# Reading the interface between a minibinder and a YlxR protein

The target is a YlxR domain-containing protein from Brockia lithotrophica, and the sequence used here may represent just one domain.

Target sequence: MKHVPMRTCIGCGEERPKASLVRLVRTPEGDIAVDPTGRRPGRGAYLCPSRECFQRARKRRAFSRAFRMEVSEETLVKLEAEWEAYLRAREAEATSDPSGKIYAADAARGSAERGERSAPVGEET

The binder is a 65-residue minibinder that faces the target with two helices.

Starting design: PPEEEKRRKLRKDLGYIMYYLGNKTYDIIQELKKTGDEKEARKKFRKLRRLMIRLMKNYAKKAAQ

In silico complex, binder last:
Amino acid sequence: MKHVPMRTCIGCGEERPKASLVRLVRTPEGDIAVDPTGRRPGRGAYLCPSRECFQRARKRRAFSRAFRMEVSEETLVKLEAEWEAYLRAREAEATSDPSGKIYAADAARGSAERGERSAPVGEET
Amino acid sequence: PPEEEKRRKLRKDLGYIMYYLGNKTYDIIQELKKTGDEKEARKKFRKLRRLMIRLMKNYAKKAAQ
């Protein structure tokens, strides 16, 4: 029987299957990014896919501890924006998939798809 | 090219900053509609304005580098 990899959510502190958590990664510029596929290189940390766990992590200064860095106001603003976009994309995908599958929504993939598939509003007319 | 990648990253940062500010503006307006508390809404908008100024200064500084 294969091992189920486990990770701890930096928001709530619960140990959970890695597949049920969303990876965050430290970028070379000292920012923090959402890494839904888990394939980006760099130091990682894991968070439940919820607004509550994000706010808990922010209140506890868990990002600073996890990534061993000072986390600027700008970094938190960008991360919260990216997190909200990711959660919204994940929720939309879960409700629109008739198979009932729930994907770990890729905020970067969703943004690329909108940029690739969508024209600016005026071009459709 | 490193300069093209720098500009692309700066545009992405601005996108997230603007998205954040829009979400917070929407939240303040919805709370005002619900409570009618104009004084609290003005206080929150002043805080949001100060945050926006700090973020735009940092963006401009990075863009000039």

The site is mostly helical. It runs from the target's Glu73 and Glu74, through Val77, Lys78, Glu80, Ala81 and Glu82, to Glu84, Ala85 and Arg88, mixing charged side chains with small nonpolar ones. The target's helical Arg58, strand residue Asp31 and loop residue Glu29 complete it.

All structures and outcomes here are computed by a model, and none has been checked by experiment. Each variant makes one substitution in the incumbent, the best binder so far, and is compared with it.

## The first helix and the binder's N-terminus

Should you prioritize K24E when choosing which binders to make?

Prediction: No, move it well down the queue; modelled binding falls sharply. The binder's Lys24, on the first helix, forms a salt bridge with the target's Glu80. With glutamate there, the model cannot place the binder confidently. Turning an attractive pair into two neighbouring negative charges is the likely cause.

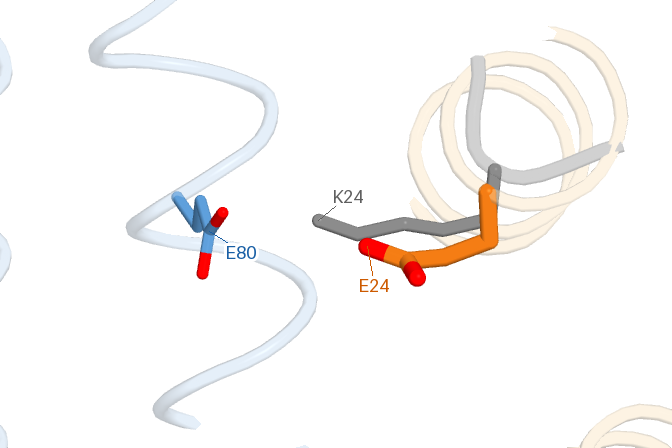
K24E beside the target's Glu80, overlaid on the incumbent's pose, with the old side chain gray, the new one orange and target residues blue. Throughout, dashed lines are the polar contacts of just the one model drawn; the discussion ignores those that don't recur across predictions.

Which bin does I17L belong in: stronger binder, weaker binder or no change?

Prediction: Weaker binder, by a wide computed margin. The binder's Ile17 only grazes the target's Glu74, Val77 and Lys78, yet the leucine variant has no reliable docking position. Such light contacts do not explain the loss. Leucine is the same size but branches farther from the backbone, so shape may matter here.

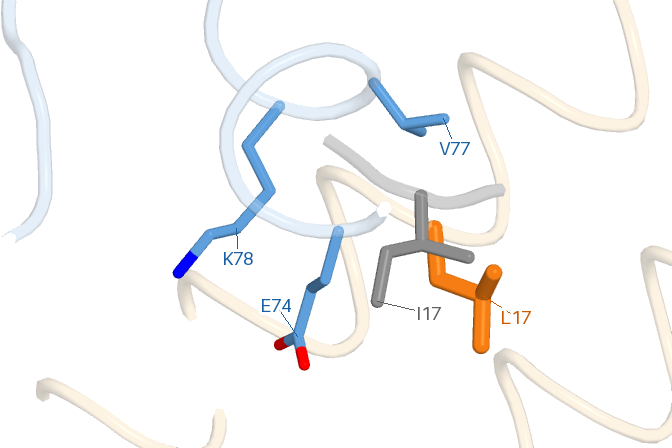
I17L overlaid on the incumbent's pose, with the target's Glu74, Val77 and Lys78.

Tighter or looser binding after Y16D?

Prediction: Looser, in the model. The binder's Tyr16 rests against the target's Lys78, Ala81 and Glu82, whereas aspartate leaves the binding mode uncertain. A short, charged side chain probably cannot replace the ring's nonpolar surface, and it may be repelled by that glutamate.

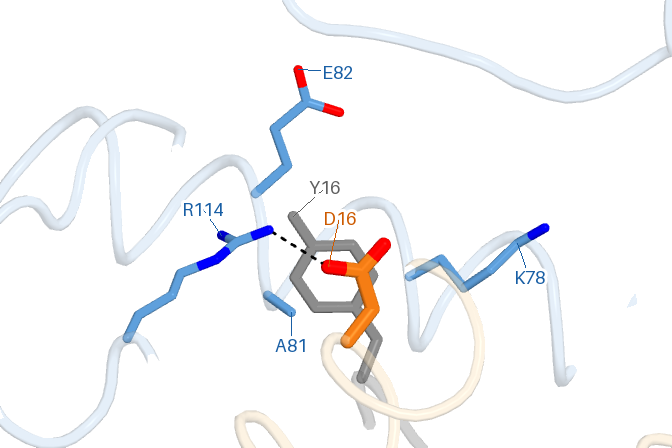
Y16D with the target's Lys78, Ala81, Glu82 and Arg114.

What's the binding verdict on Y20A?

Prediction: Very unfavorable, with much weaker binding expected. One helical turn along, the binder's Tyr20 covers the target's Val77 and Glu80. Alanine keeps only a methyl group, and no dependable complex emerges. The ring likely supplies packing that the interface relies on.

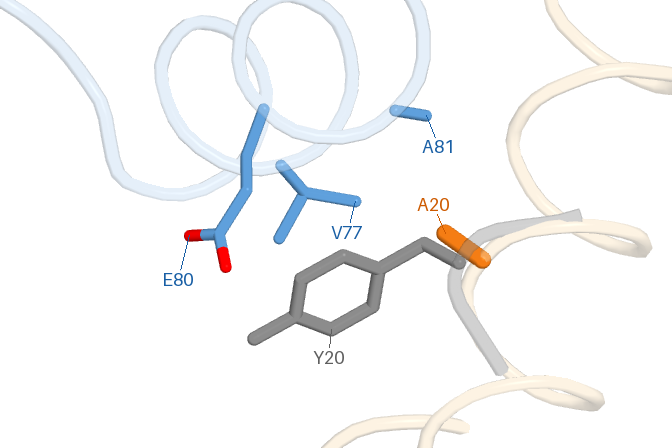
Y20A overlaid on the incumbent's pose, with the target's Val77, Glu80 and Ala81.

Might you tell me whether P1S makes this a weaker binder of the target?

Prediction: Yes, weaker as modelled. The binder's Pro1 sits in the loop at its N-terminus and has no lasting contact with the target. With serine, the model is unsure where the binder sits, a result the contacts leave unexplained.

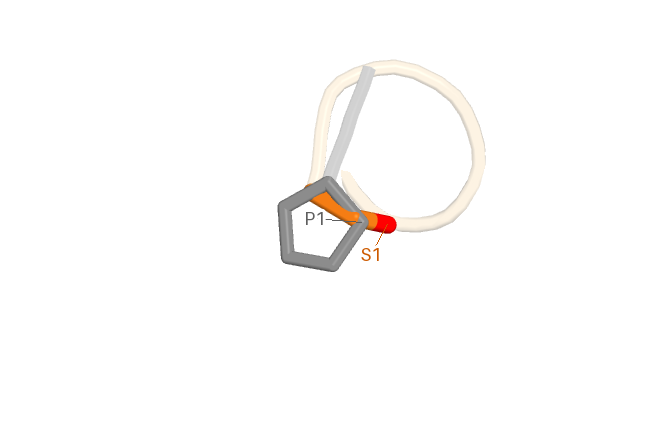
P1S overlaid on the incumbent's pose, with no target residue near enough to draw.

## Along the first helix

Does Y26A deserve priority among the binders to make?

Prediction: Yes, prioritize it; computed binding rises. Neither tyrosine nor alanine at binder position 26 touches the target consistently. Elsewhere, the binder's Tyr19 gains a contact with Ala119, near the target's C-terminus. Alanine favors helices and might steady this one, but the contacts offer no direct explanation. Y26A is carried forward in the new incumbent.

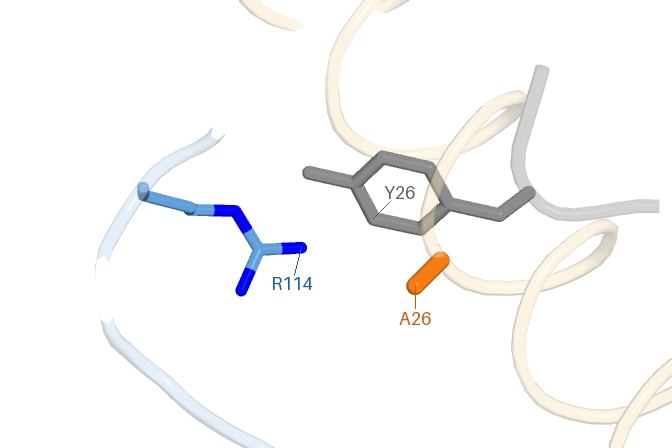
Y26A with the target's Arg114.

How would you sort D13N: stronger binder, weaker binder or no change?

Prediction: A far weaker binder, by the model's estimate. The binder's Asp13 lies against the target's Lys78 and forms a salt bridge with it, despite the like charge of the target's Glu74 nearby. Asparagine has nearly the same shape but no charge, and the variant docks without confidence. This suggests the salt bridge is worth more than the repulsion costs.

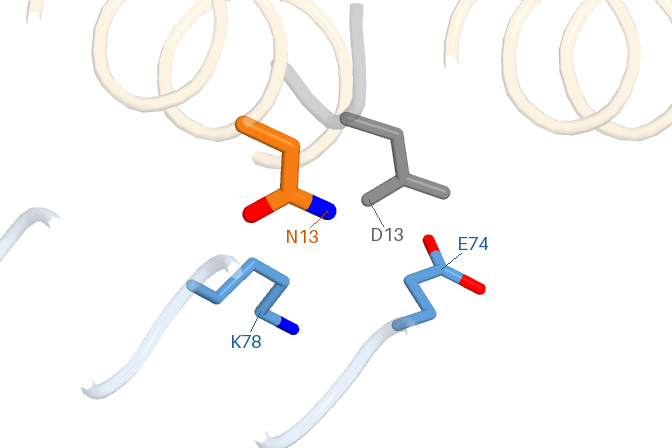
D13N with the target's Glu74 and Lys78.

Is binding tighter or looser after Y16L?

Prediction: Much tighter, as computed. Leucine at binder position 16 packs against the same target residues as tyrosine: Lys78, Ala81 and Glu82. Meanwhile, the binder's Asp13 comes near the target's like-charged Asp31, and the binder's Tyr19 lets go of the target's Ala119.

Neither side effect is an obvious benefit, so the gain may come from fit. A compact, nonpolar leucine could nestle against the alanine's methyl group and the carbon stems of its charged neighbours better than a rigid ring. The incumbent now carries both Y26A and Y16L.

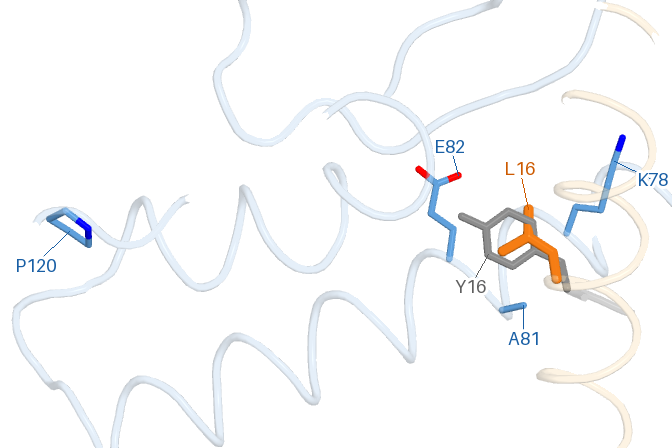
Y16L with the target's Lys78, Ala81, Glu82 and Pro120.

What's the verdict on binding for E3K?

Prediction: Indifferent, with no real change expected. Binder position 3, at the start of the first helix, makes no persistent target contact as glutamate or lysine. Reversing a charge probably matters little when it has no partner across the interface. The incumbent keeps Glu3.

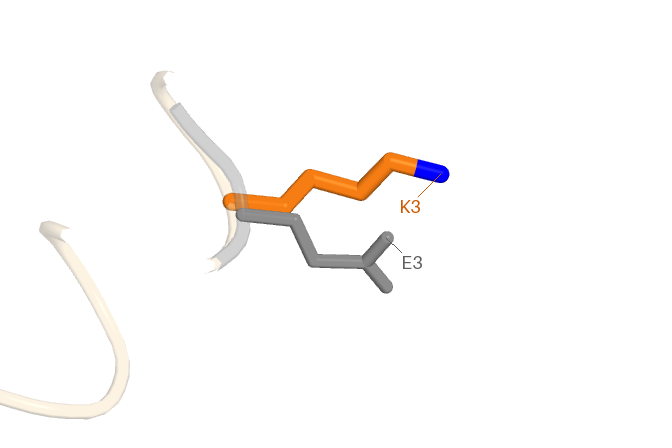
E3K, with no target residue close enough to show.

I was wondering whether G22V weakens binding to the target.

Prediction: Not weaker, just about equivalent in the model. The binder's Gly22 stays clear of the target, and so does valine in its place. The first helix apparently has room for the branched side chain but gains nothing from it, so glycine stays.

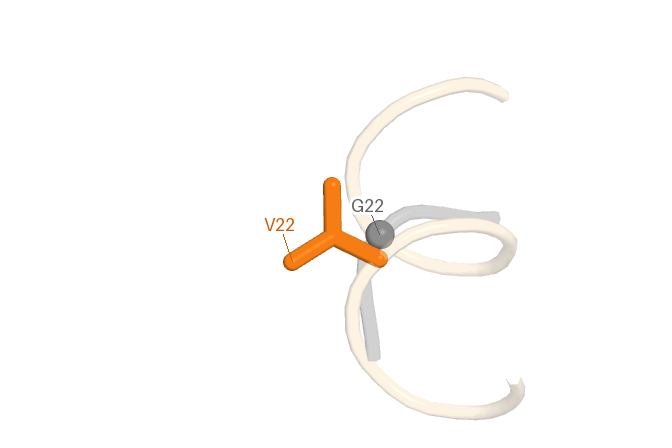
G22V, with no target residue within drawing range.

Should I17Y get priority when you choose what to make?

Prediction: No, deprioritize it; predicted binding falls. Where the binder's Ile17 merely brushes the target, tyrosine packs against the target's Glu74 and Lys78 and hydrogen-bonds to that glutamate. The binder's Leu51 also gains the target's Val77, and the binder's Asp13 moves away from the target's Asp31. However, the binder's Leu16 loses its contact with the target's Glu82.

New contacts need not mean a better design. Since leucine also fares poorly here, the position seems to suit isoleucine's particular shape.

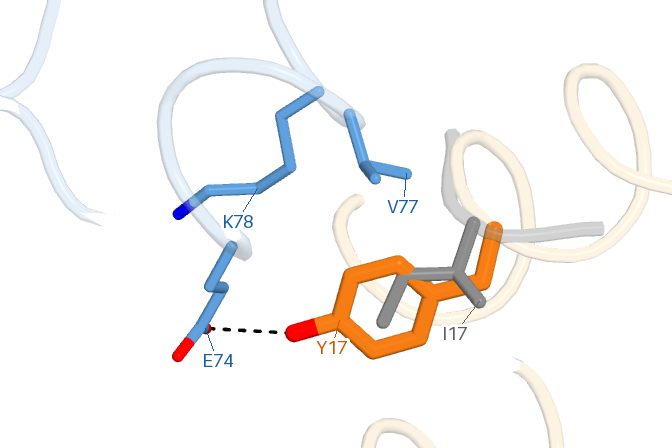
I17Y with the target's Glu74, Val77 and Lys78, the incumbent overlaid on the variant's pose.

Stronger binder, weaker binder or no change: where does Y19N go?

Prediction: Weaker binder, with a large modelled loss. The binder's Tyr19 lies across the target's Ala81, Glu84 and Ala85 and hydrogen-bonds to the target's Arg88. Asparagine keeps only a faint touch on that Ala81, and the binder shifts position. A short polar side chain is probably a poor cover for this alanine-rich surface.

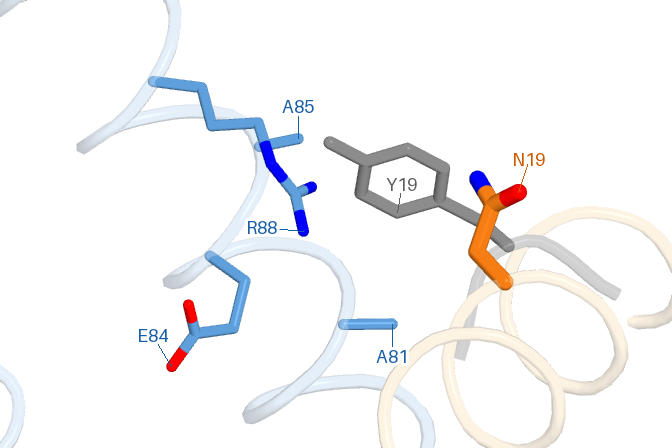
Y19N with the target's Ala81, Glu84, Ala85 and Arg88.

Does K12N leave binding tighter or looser?

Prediction: Neither, really, as far as the model can tell. Binder position 12 has no regular target partner as lysine or asparagine. The binder does settle somewhat differently, but at no evident cost or benefit. The incumbent retains Lys12.

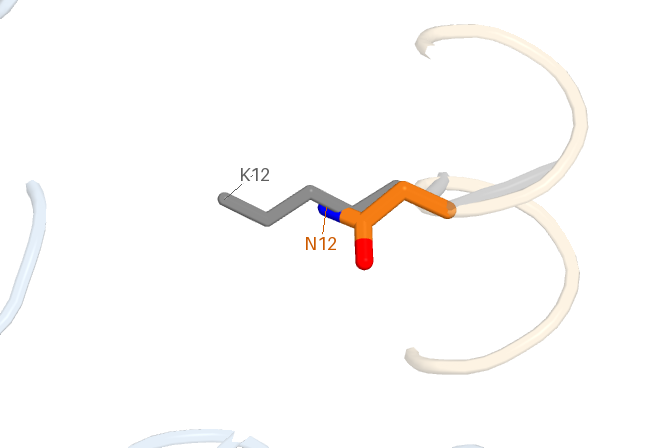
K12N, with the incumbent overlaid on the variant's pose and no target residue near enough to draw.

## Where both helices meet the target

What's the binding verdict on N58S?

Prediction: Unfavorable, with weaker binding predicted. The binder's Asn58, on the second helix, hydrogen-bonds to the target's Glu74. Serine keeps that bond, and the binder's Tyr19 adds packing against the target's Arg88, so the contacts do not account for the decline. Perhaps the longer amide reaches its partner with better geometry.

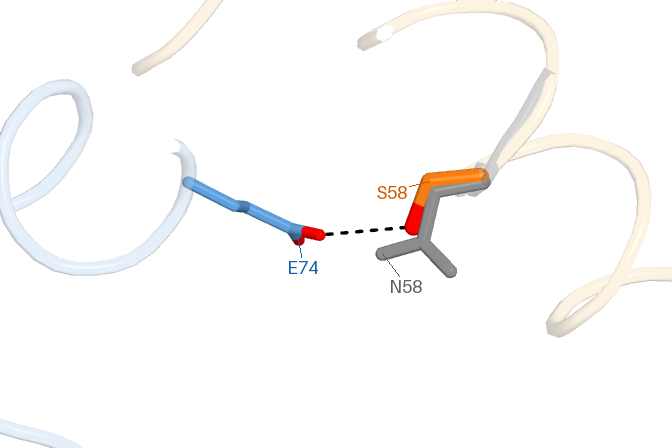
N58S with the target's Glu74, the incumbent overlaid on the variant's pose.

Could you tell me whether L16K makes this a weaker binder?

Prediction: Yes, much weaker in the model. Lysine at binder position 16 still packs against the target's Lys78 and Ala81 but loses the contact that leucine makes with the target's Glu82. It also brings a positive charge beside the target's lysine. With aspartate unfavorable too, this position appears to want nonpolar packing rather than a charge of either sign.

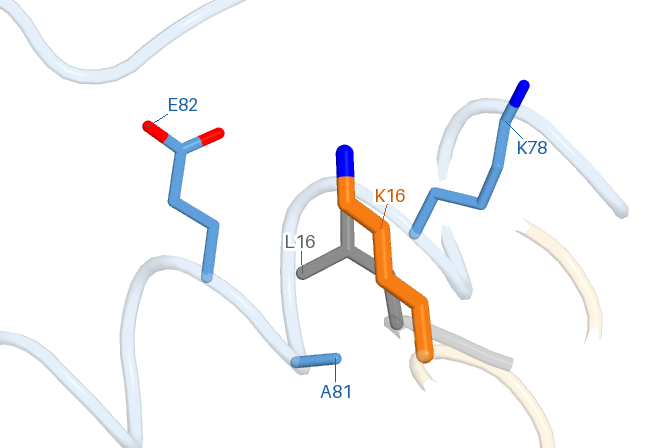
L16K with the target's Lys78, Ala81 and Glu82.

Would you prioritize D13M for making?

Prediction: No, deprioritize it; expected binding drops steeply. Methionine removes the like-charge pairing of the binder's Asp13 with the target's Asp31 and Glu74, but also its salt bridge to the target's Lys78. The model finds no trustworthy placement. As with asparagine, losing the charge seems to outweigh any relief from repulsion.

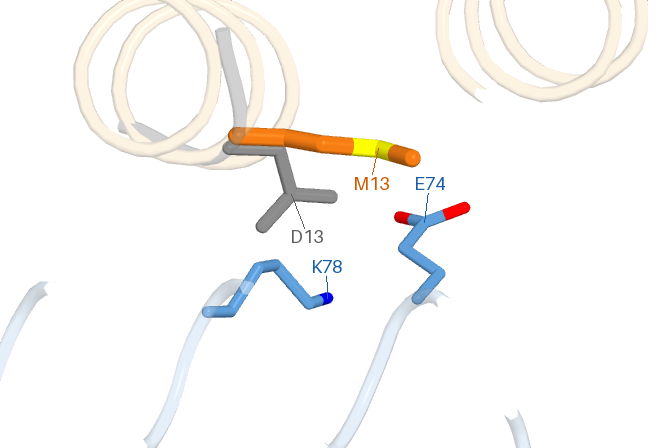
D13M overlaid on the incumbent's pose, with the target's Glu74 and Lys78.

Which bin fits L51I: stronger binder, weaker binder or no change?

Prediction: Weaker binder, and the computed gap is large. The binder's Leu51, on the second helix, presses against the target's Glu73. Isoleucine only skims the target's Glu73 and Val77. Branching next to the backbone likely draws its bulk away from the target, and it also suits a helix less well.

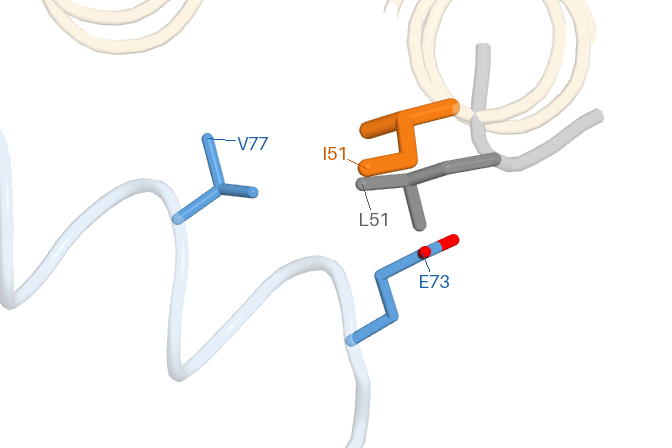
L51I with the target's Glu73 and Val77.

Tighter or looser binding with D13E?

Prediction: Far looser, as modelled. Glutamate at binder position 13 preserves aspartate's packing and salt bridge with the target's Lys78, as well as its closeness to the target's Asp31 and Glu74. These unchanged contacts cannot explain the loss. The extra methylene may set the charge awkwardly among the acidic neighbours, which would mean this position needs the right length as well as the right charge.

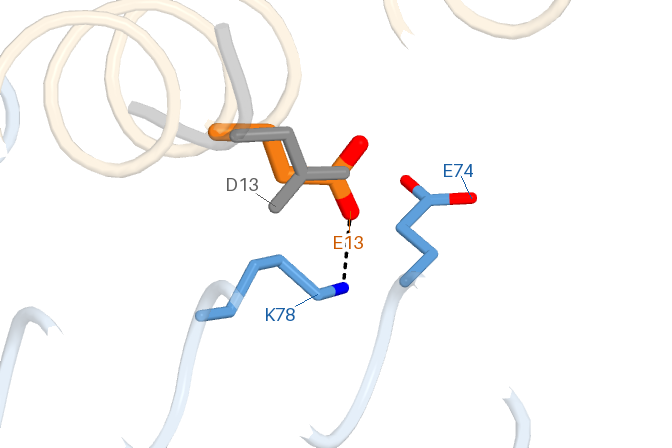
D13E with the target's Glu74 and Lys78.

And the binding verdict on Y19L?

Prediction: Indifferent, with predicted binding about the same. Leucine at binder position 19 packs against the target's Ala81 but gives up tyrosine's contacts with the target's Glu84, Ala85 and Arg88. The binder shifts, and its Leu51 picks up the target's Val77.

Set beside the asparagine variant, this suggests that firm nonpolar packing on the target's Ala81 matters more than the hydrogen bond, although the new contact elsewhere may compensate. Tyr19 stays in the incumbent.

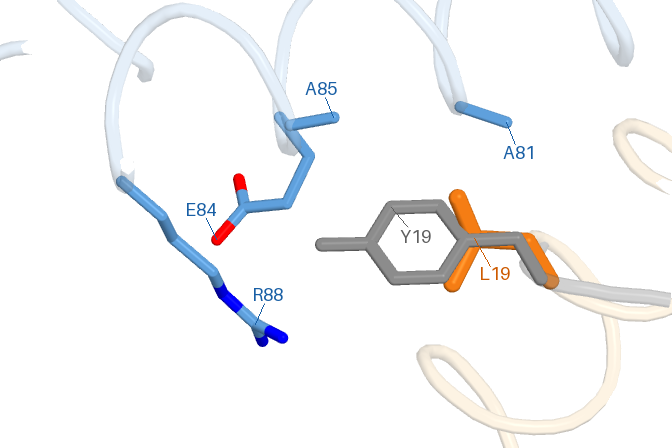
Y19L with the target's Ala81, Glu84, Ala85 and Arg88.

## The whole interface

The best design overall combines Y26A and Y16L. It is predicted to bind far better than the starting design, and its interface is modelled with confidence.

Final design: PPEEEKRRKLRKDLGLIMYYLGNKTADIIQELKKTGDEKEARKKFRKLRRLMIRLMKNYAKKAAQ

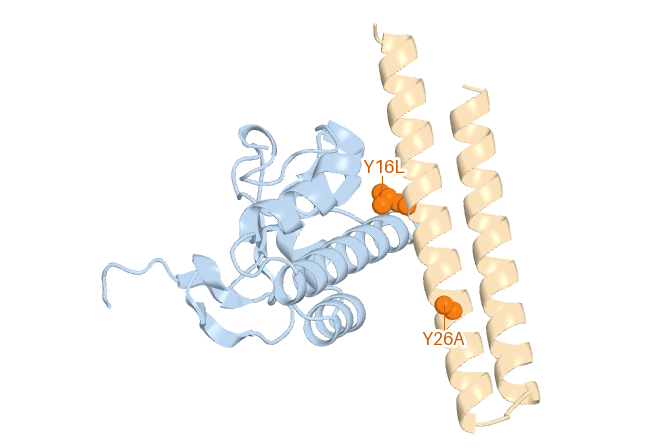
The final complex, with the target pale blue, the binder pale orange and the side chains changed by Y16L and Y26A as orange spheres.

The predictions favor a nonpolar strip on the binder's first helix, laid over the target's Val77, Ala81 and their neighbours. That means leucine at binder position 16, isoleucine at 17, tyrosine or leucine at 19, and tyrosine rather than alanine at 20. On the second helix, they favor the binder's Leu51 against the target's Glu73.

Around this packing, the predictions favor well-matched polar partners: the binder's Asp13 for the target's Lys78, the binder's Lys24 for the target's Glu80, and the binder's Asn58 for the target's Glu74. Other modelled contacts go untested. The binder's Lys9, Asn23 and Arg54 pair with the target's Glu29, Arg88 and Glu73 respectively, its Leu55 packs against the target's Glu74 and Val77, and its Lys62 forms a salt bridge with that same glutamate.

Away from the contact surface, the model prefers alanine at binder position 26 and proline at 1, and tolerates the substitutions tried at 3, 12 and 22. It disfavors a charge at 16, a short polar residue at 19, an acid at 24, and neutralizing or lengthening the binder's Asp13. Above all, the predictions argue against assuming that similar side chains are interchangeable: I17L, L51I and D13E each look conservative, yet each carries a large predicted loss of binding.